# Fitting a nanobody to a Hikeshi-like protein

The surface covered by this nanobody is made mostly of loops, rich in proline and other nonpolar residues, with a little adjoining strand. It belongs to a Hikeshi-like domain-containing protein from the fungal order Sordariales, and the sequence may represent just one domain.

Target: MVMYGYLLVYHERRSVPAHWAFFVTDEENGQSGRVYHAVGSPFTGYQVEVKPSYSLANTRRRYSIIFLGQIADSWRDQLSGYANNVAAPGISPSPLDPFAGQNCQNWLEAFIQKLVSEGILDSSALDTLSEAPKV

Starting nanobody: QVQLVETGGGLVQPGGSLKLSCAASGSTLSNKIVGWYRQAPGKQRELVATMPSEDRIYSEDSVKGRFTISRDNAKNTVYLQMNSLKPEDTAVYYCNAISPSDPYNFYWGQGTQVTVSS

Predicted structure:
């Protein structure tokens, strides 16, 4: 049995970075699953949030969804542990420029890198991430 | 609409102290991210200290231990206590308030000049 990992890209205005989240479903192209992301802002810093039950039908935000790879079902209960051990960025030293500091995208990159290094996700996920929309 | 008015700037000798005040009207500051920024001539406006919530404080490294941000929600006012002032602290100081629901739509005061000179 496998789960399916996706990048959710929530588009904001052109003047702010898109929000990135890792979305894991039990079905290919599933509309419900778990979300792993860093939430916050350059003015508050970020915290890791894991949503154990999330539906794409419940958002009014504009988003794109990009497939990152399959994950063996045996990893299901360990993903939250990996997410919570990747440090989220603090308050930006330059918060008036939302592109100058670390944000949720940097956290997502580090989290996916960790999953790849543990053999949980194929290294092709990093190539996909490098080409994903940042706005 | 939040309206912010800074006071307390002035001329001070190196090693001296000033306390800046930022009075808000039109809305309460208790639900806002508040902060102090400064802009020296020819430089971009930079963060000095911020208070994202009542129990969280961040200060830029160059002012840490010398400057203290605080707020008094009953008076709807934010303060910046500045001690051990140096010539490089010379700038216009701006108070800022940010709604958590729209963190890129800023409310700014008019600024107050701080000059540290012998």
């Amino acid at each position: 049995m496998v789960m399916y990992g996706y990048l959710l890209v929530y588009h904001e205005r052109r003047s702010v970075p898109a929000h990135w989240a890792f979305f894991v479903t039990d079905e290919e192209n599933g509309q419900s699953g778990r979300v792993y992301h860093a939430v916050g802002s350059p003015f508050t810093g970020y915290q890791v949030e894991v949503k154990p039950s999330y539906s794409l039908a419940n958002t009014r935000r504009r988003y794109s969804i990009i497939f990152l790879g399959q994950i063996a079902d045996s990893w299901r209960d360990q993903l939250s542990g990996y997410a919570n051990n990747v440090a989220a960025p603090g308050i930006s030293p330059s918060p008036l420029d939302p592109f100058a500091g670390q944000n949720c995208q940097n956290w997502l990159e580090a989290f996916i890198q960790k999953l790849v290094s543990e053999g949980i996700l194929d290294s092709s996920a990093l190539d996909t991430l490098s080409e994903a929309p940042k706005v | 609409q939040v309206q912010l008015v800074e006071t307390g700037g002035g001329l001070v000798q190196p090693g001296g102290s000033l306390k800046l005040s930022c009075a808000a009207s039109g809305s309460t500051l208790s639900n806002k991210i508040v902060g102090w920024y400064r802009q020296a001539p020819g430089k971009q406006r930079e963060l000095v200290a911020t208070m994202p919530s009542e129990d969280r404080i961040y200060s830029e490294d160059s002012v840490k231990g010398r400057f203290t941000i605080s707020r008094d929600n009953a008076k709807n006012t934010v303060y910046l206590q500045m001690n051990s002032l140096k010539p490089e602290d010379t700038a216009v100081y701006y108070c800022n308030a940010i709604s958590p629901s729209d963190p890129y739509n800023f409310y700014w005061g008019q600024g107050t000049q701080v000059t540290v000179s012998s």

The site comprised target loop residues R13, V16, P42, F43, I91, S92, P93, P95, L96 and P98, plus strand residues S41 and T44. Numbering is sequential along each chain, rather than following an antibody scheme.

All structures and effects on binding here were computed, and none has been tested experimentally. Each design added substitutions to the parent, the best nanobody up to that point.

## I98F and P103F

The nanobody's I98 and P103, both in CDR3, rested against target F43, and both became phenylalanine. The calculation strongly disfavored the pair and gave no reliable binding pose. Two added rings may have crowded F43.

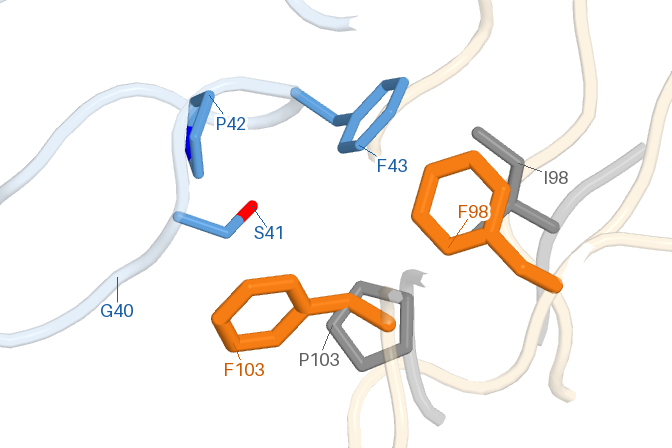
I98F and P103F near target S41, P42 and F43, with old side chains in gray, new ones in orange and target residues in blue. Only one of the repeated predictions is pictured each time, with dashes for its possible hydrogen bonds; the text follows the consensus of the predictions, so the two can differ.

## R56G and Y104E

R56 in CDR2 hydrogen-bonded to the backbone of target T44, while Y104 in CDR3 lay against target V16, P42, F43 and P98. Changing them to glycine and glutamate was heavily disfavored, leaving the binding position uncertain. Glycine has no side chain to make that bond, and glutamate probably suited the nonpolar patch poorly.

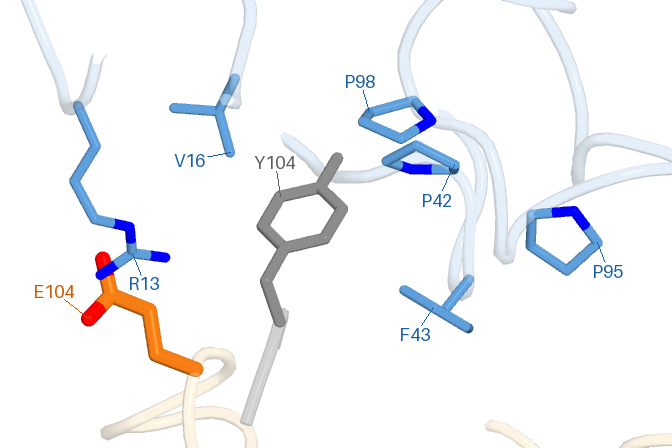
Y104E laid onto the parent's pose, near target V16, P42, F43 and P98.

## I33W and Y104L

I33 in CDR1, which touched target F43 and T44, became tryptophan, while leucine replaced the Y104 ring beside target V16 and P98. This design fell far behind the parent and could not be placed with confidence. Both new residues are hydrophobic, so shape may have mattered more than greasiness.

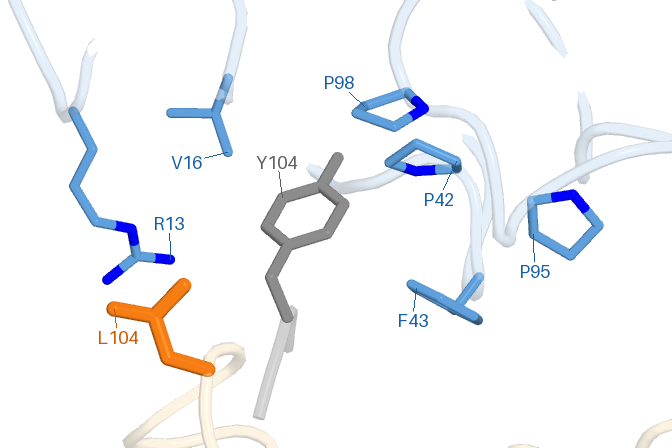
Y104L on the parent's pose, with target V16, P42, F43 and P98.

## I33R and F106Y

Arginine replaced I33 beside target F43 and T44, and F106 in CDR3, which contacted target F43 and L96, gained a hydroxyl. The calculation came down firmly against the combination, with no dependable pose. Either substitution could have put a polar group where shedding water is costly.

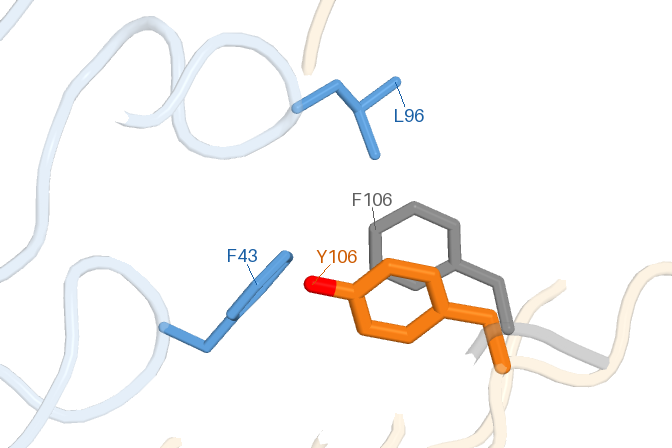
F106Y overlaid on the parent's pose, beside target F43 and L96.

## P52F and P103I

P52 in CDR2 sat against target T44 and I91, and P103 against target F43. Substituting phenylalanine and isoleucine was disfavored by a wide margin, and no convincing complex emerged. Replacing proline frees the backbone, so either loop might have changed shape.

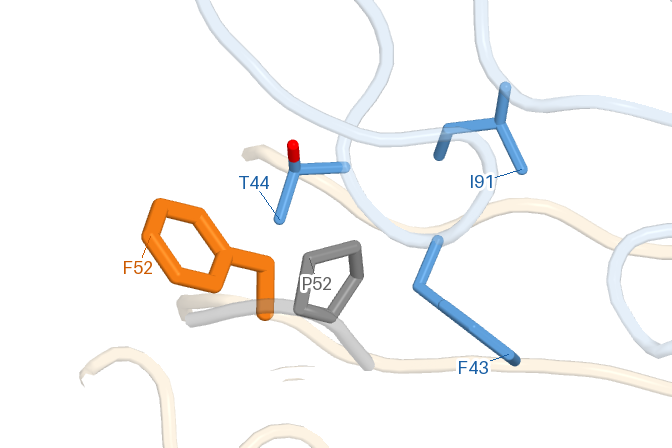
P52F placed on the parent's pose, near target F43, T44 and I91.

## I98R and Y104R

Arginine replaced both I98, against target F43, and Y104, against target V16, P42, F43 and P98. The result was strongly disfavored and its pose unresolved. Positive charges were probably ill suited to this nonpolar surface, particularly with target R13 nearby.

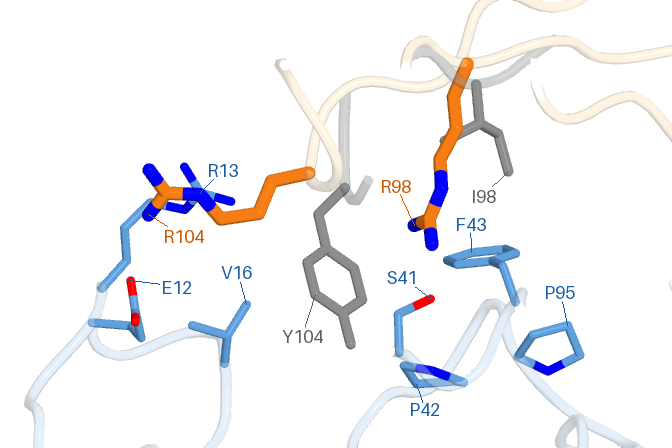
I98R and Y104R on the parent's pose, with target R13, V16, P42 and F43.

## I33V and R56W

I33, touching target F43 and T44, was shortened to valine, and tryptophan replaced R56, the partner of the target's T44 backbone. The calculation greatly preferred the parent and found no trustworthy pose for the variant. Tryptophan may have been unable to reproduce arginine's hydrogen bond, though trimming I33 could also have contributed.

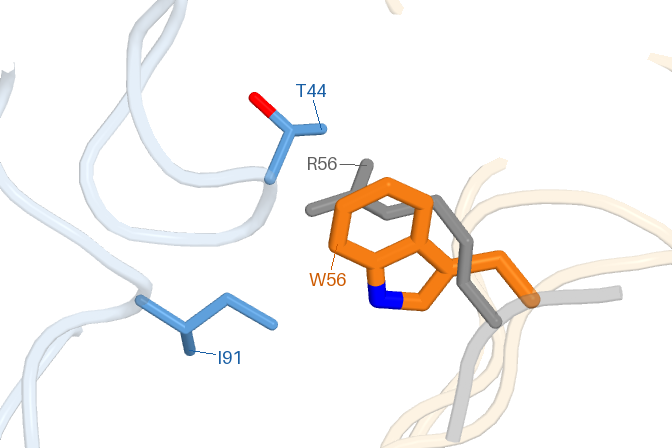
R56W beside target T44 and I91.

## P52Y and D102E

Tyrosine replaced P52 against target T44 and I91, while D102 in CDR3, which only grazed target R13, was lengthened to glutamate. Together they were sharply disfavored, and the nanobody's placement became unreliable. Since D102 contributed little contact, losing the compact proline seems the likelier cause.

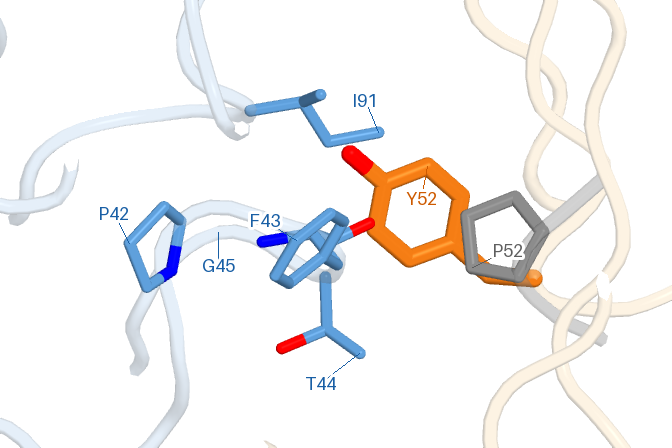
P52Y laid onto the parent's pose, near target F43, T44 and I91.

## T50Q and Y58K

T50 and Y58 in CDR2 both leaned on target I91, and became glutamine and lysine. The calculation disfavored this heavily, yielding no credible pose. Long, flexible, polar side chains were probably poor partners for isoleucine's hydrocarbon surface.

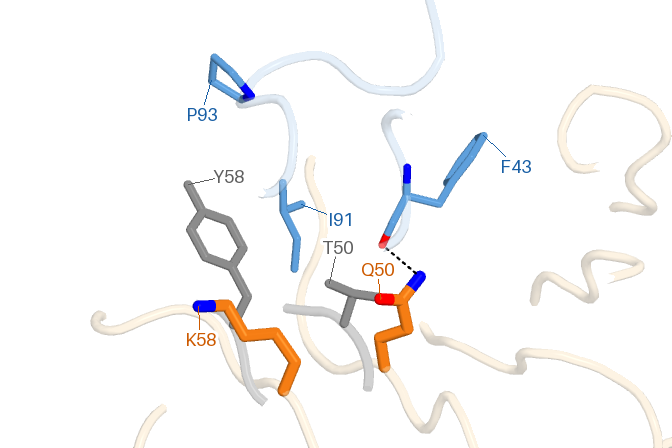
T50Q and Y58K with target F43, I91 and P93.

## Y58F and P103I

Y58, against target I91, lost its hydroxyl, and P103, against target F43, became isoleucine. This pair was favored by the calculation and became the new parent.

F58 kept the I91 contact, while I103 touched target S41 as well as F43. Broader packing at 103 or a less polar ring at 58 could explain the gain, but neither was tried alone. Because P103I was tolerated here, P52F looks the likelier problem in their earlier pairing.

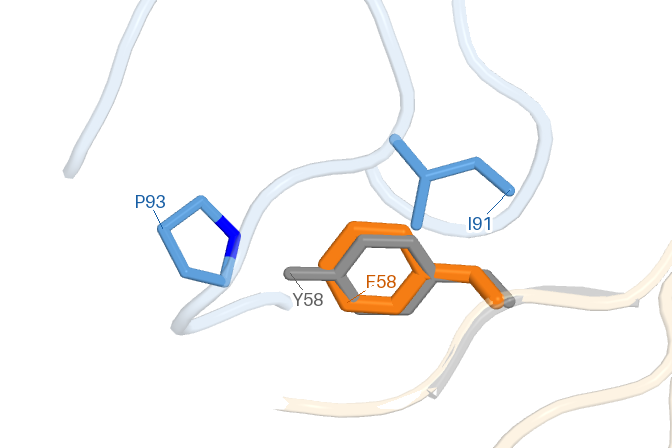
Y58F beside target I91 and P93.

## P52S and I103T

Serine replaced P52 next to target T44 and I91, and threonine replaced the new I103 on target S41 and F43. The design was strongly disfavored, with no secure pose. Both substitutions traded hydrocarbon for a hydroxyl. Designs with large and small replacements for P52 had now fared badly, suggesting that proline's own shape mattered.

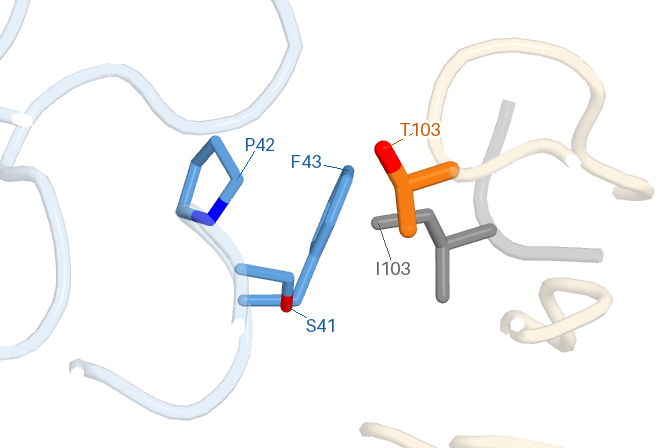
I103T with target S41, P42 and F43.

## R56L and Y104M

R56, still bonded to the target's T44 backbone, became leucine. Y104, which in this parent contacted target V16 and P98, became methionine. By the calculation these were much less favorable, and the pose was again uncertain. Leucine's side chain cannot hydrogen-bond and methionine lacks a flat ring, so either loss may have been responsible.

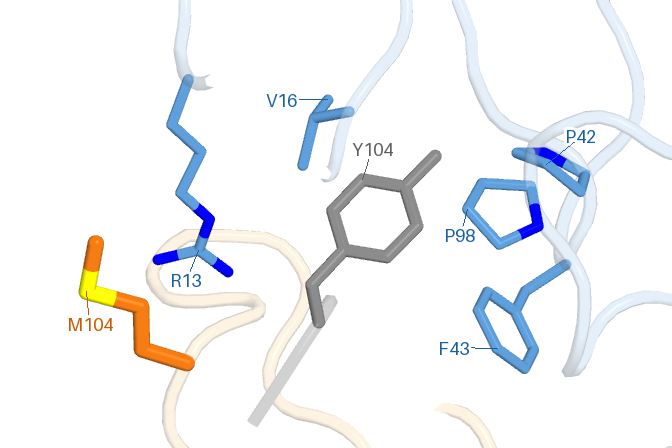
Y104M overlaid on the parent's pose, near target V16, F43 and P98.

## I103V and F106I

I103, on target S41 and F43, was shortened to valine, and F106, on target F43 and L96, became isoleucine. The calculation favored this design, which took over as parent with F58 retained.

V103 kept both partners, but I106 touched only F43, and the nanobody's T50 largely lost contact with target I91. The contacts do not explain the gain. Smaller nonpolar side chains may simply have fitted around F43 more comfortably.

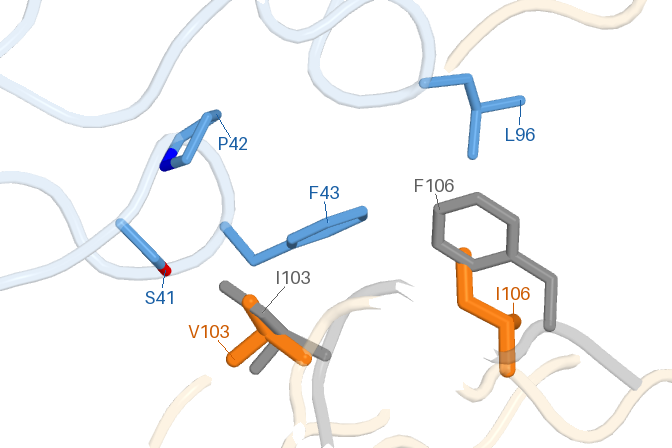
I103V and F106I with target S41, F43 and L96.

## I33F and T50S

Phenylalanine replaced I33 against target F43 and T44, and serine replaced T50, now just brushing target I91. This was plainly disfavored, though less severely than the earlier setbacks.

F33 touched T44 but no longer F43, and S50 made no consistent contact with the target. Losing the packing on F43 is a plausible cause, although the two substitutions cannot be separated.

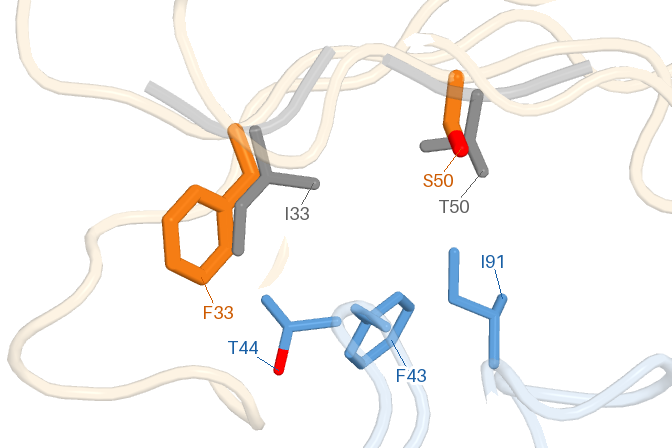
I33F and T50S near target F43, T44 and I91.

## I33Q and I98V

I33, on target F43 and T44, became glutamine, and I98, also on F43, became valine. The calculation strongly disfavored them and could not settle on a pose. Added polarity and a shortened side chain may both have loosened the packing around F43.

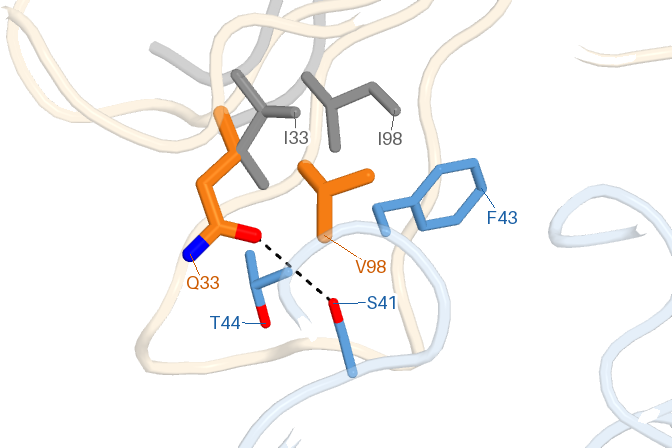
I33Q and I98V beside target S41, F43 and T44.

## What this target wants

The best design came from the I103V and F106I step and differed from the start by Y58F, P103V and F106I. The calculation favored it greatly over the starting nanobody, although confidence in its predicted interface was only moderate.

Final nanobody: QVQLVETGGGLVQPGGSLKLSCAASGSTLSNKIVGWYRQAPGKQRELVATMPSEDRIFSEDSVKGRFTISRDNAKNTVYLQMNSLKPEDTAVYYCNAISPSDVYNIYWGQGTQVTVSS

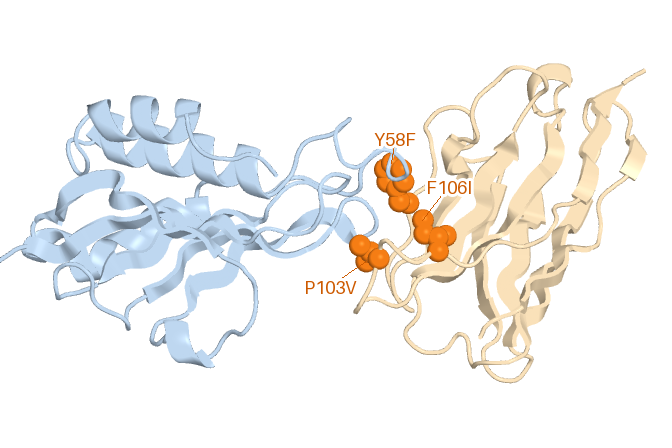
The whole final complex, with the target in pale blue, the nanobody in pale orange and side chains that differ from the start as orange spheres.

The predictions favor surrounding target F43 with medium-sized, branched nonpolar side chains: the nanobody's I33, I98 and I106, with valine or isoleucine at 103 also reaching target S41. Designs that introduced aromatic, polar or charged residues at these positions were disfavored, as were those with valine at 33 or 98.

Elsewhere, they favor the nanobody's P52 and F58 against target I91, R56 bonding to the target's T44 backbone, and the Y104 ring against target V16 and P98. Every design that replaced P52, R56 or Y104 lost its reliable pose. Framework residues Y37, R45, L47 and W108 covered target P95 and L96 in the final model, but were never varied.

Because substitutions always came in pairs, each individual preference is an inference. Overall, the predictions favor close-fitting nonpolar contacts and a preserved hydrogen bond to the target backbone, while avoiding extra bulk or new charge around target F43 and I91.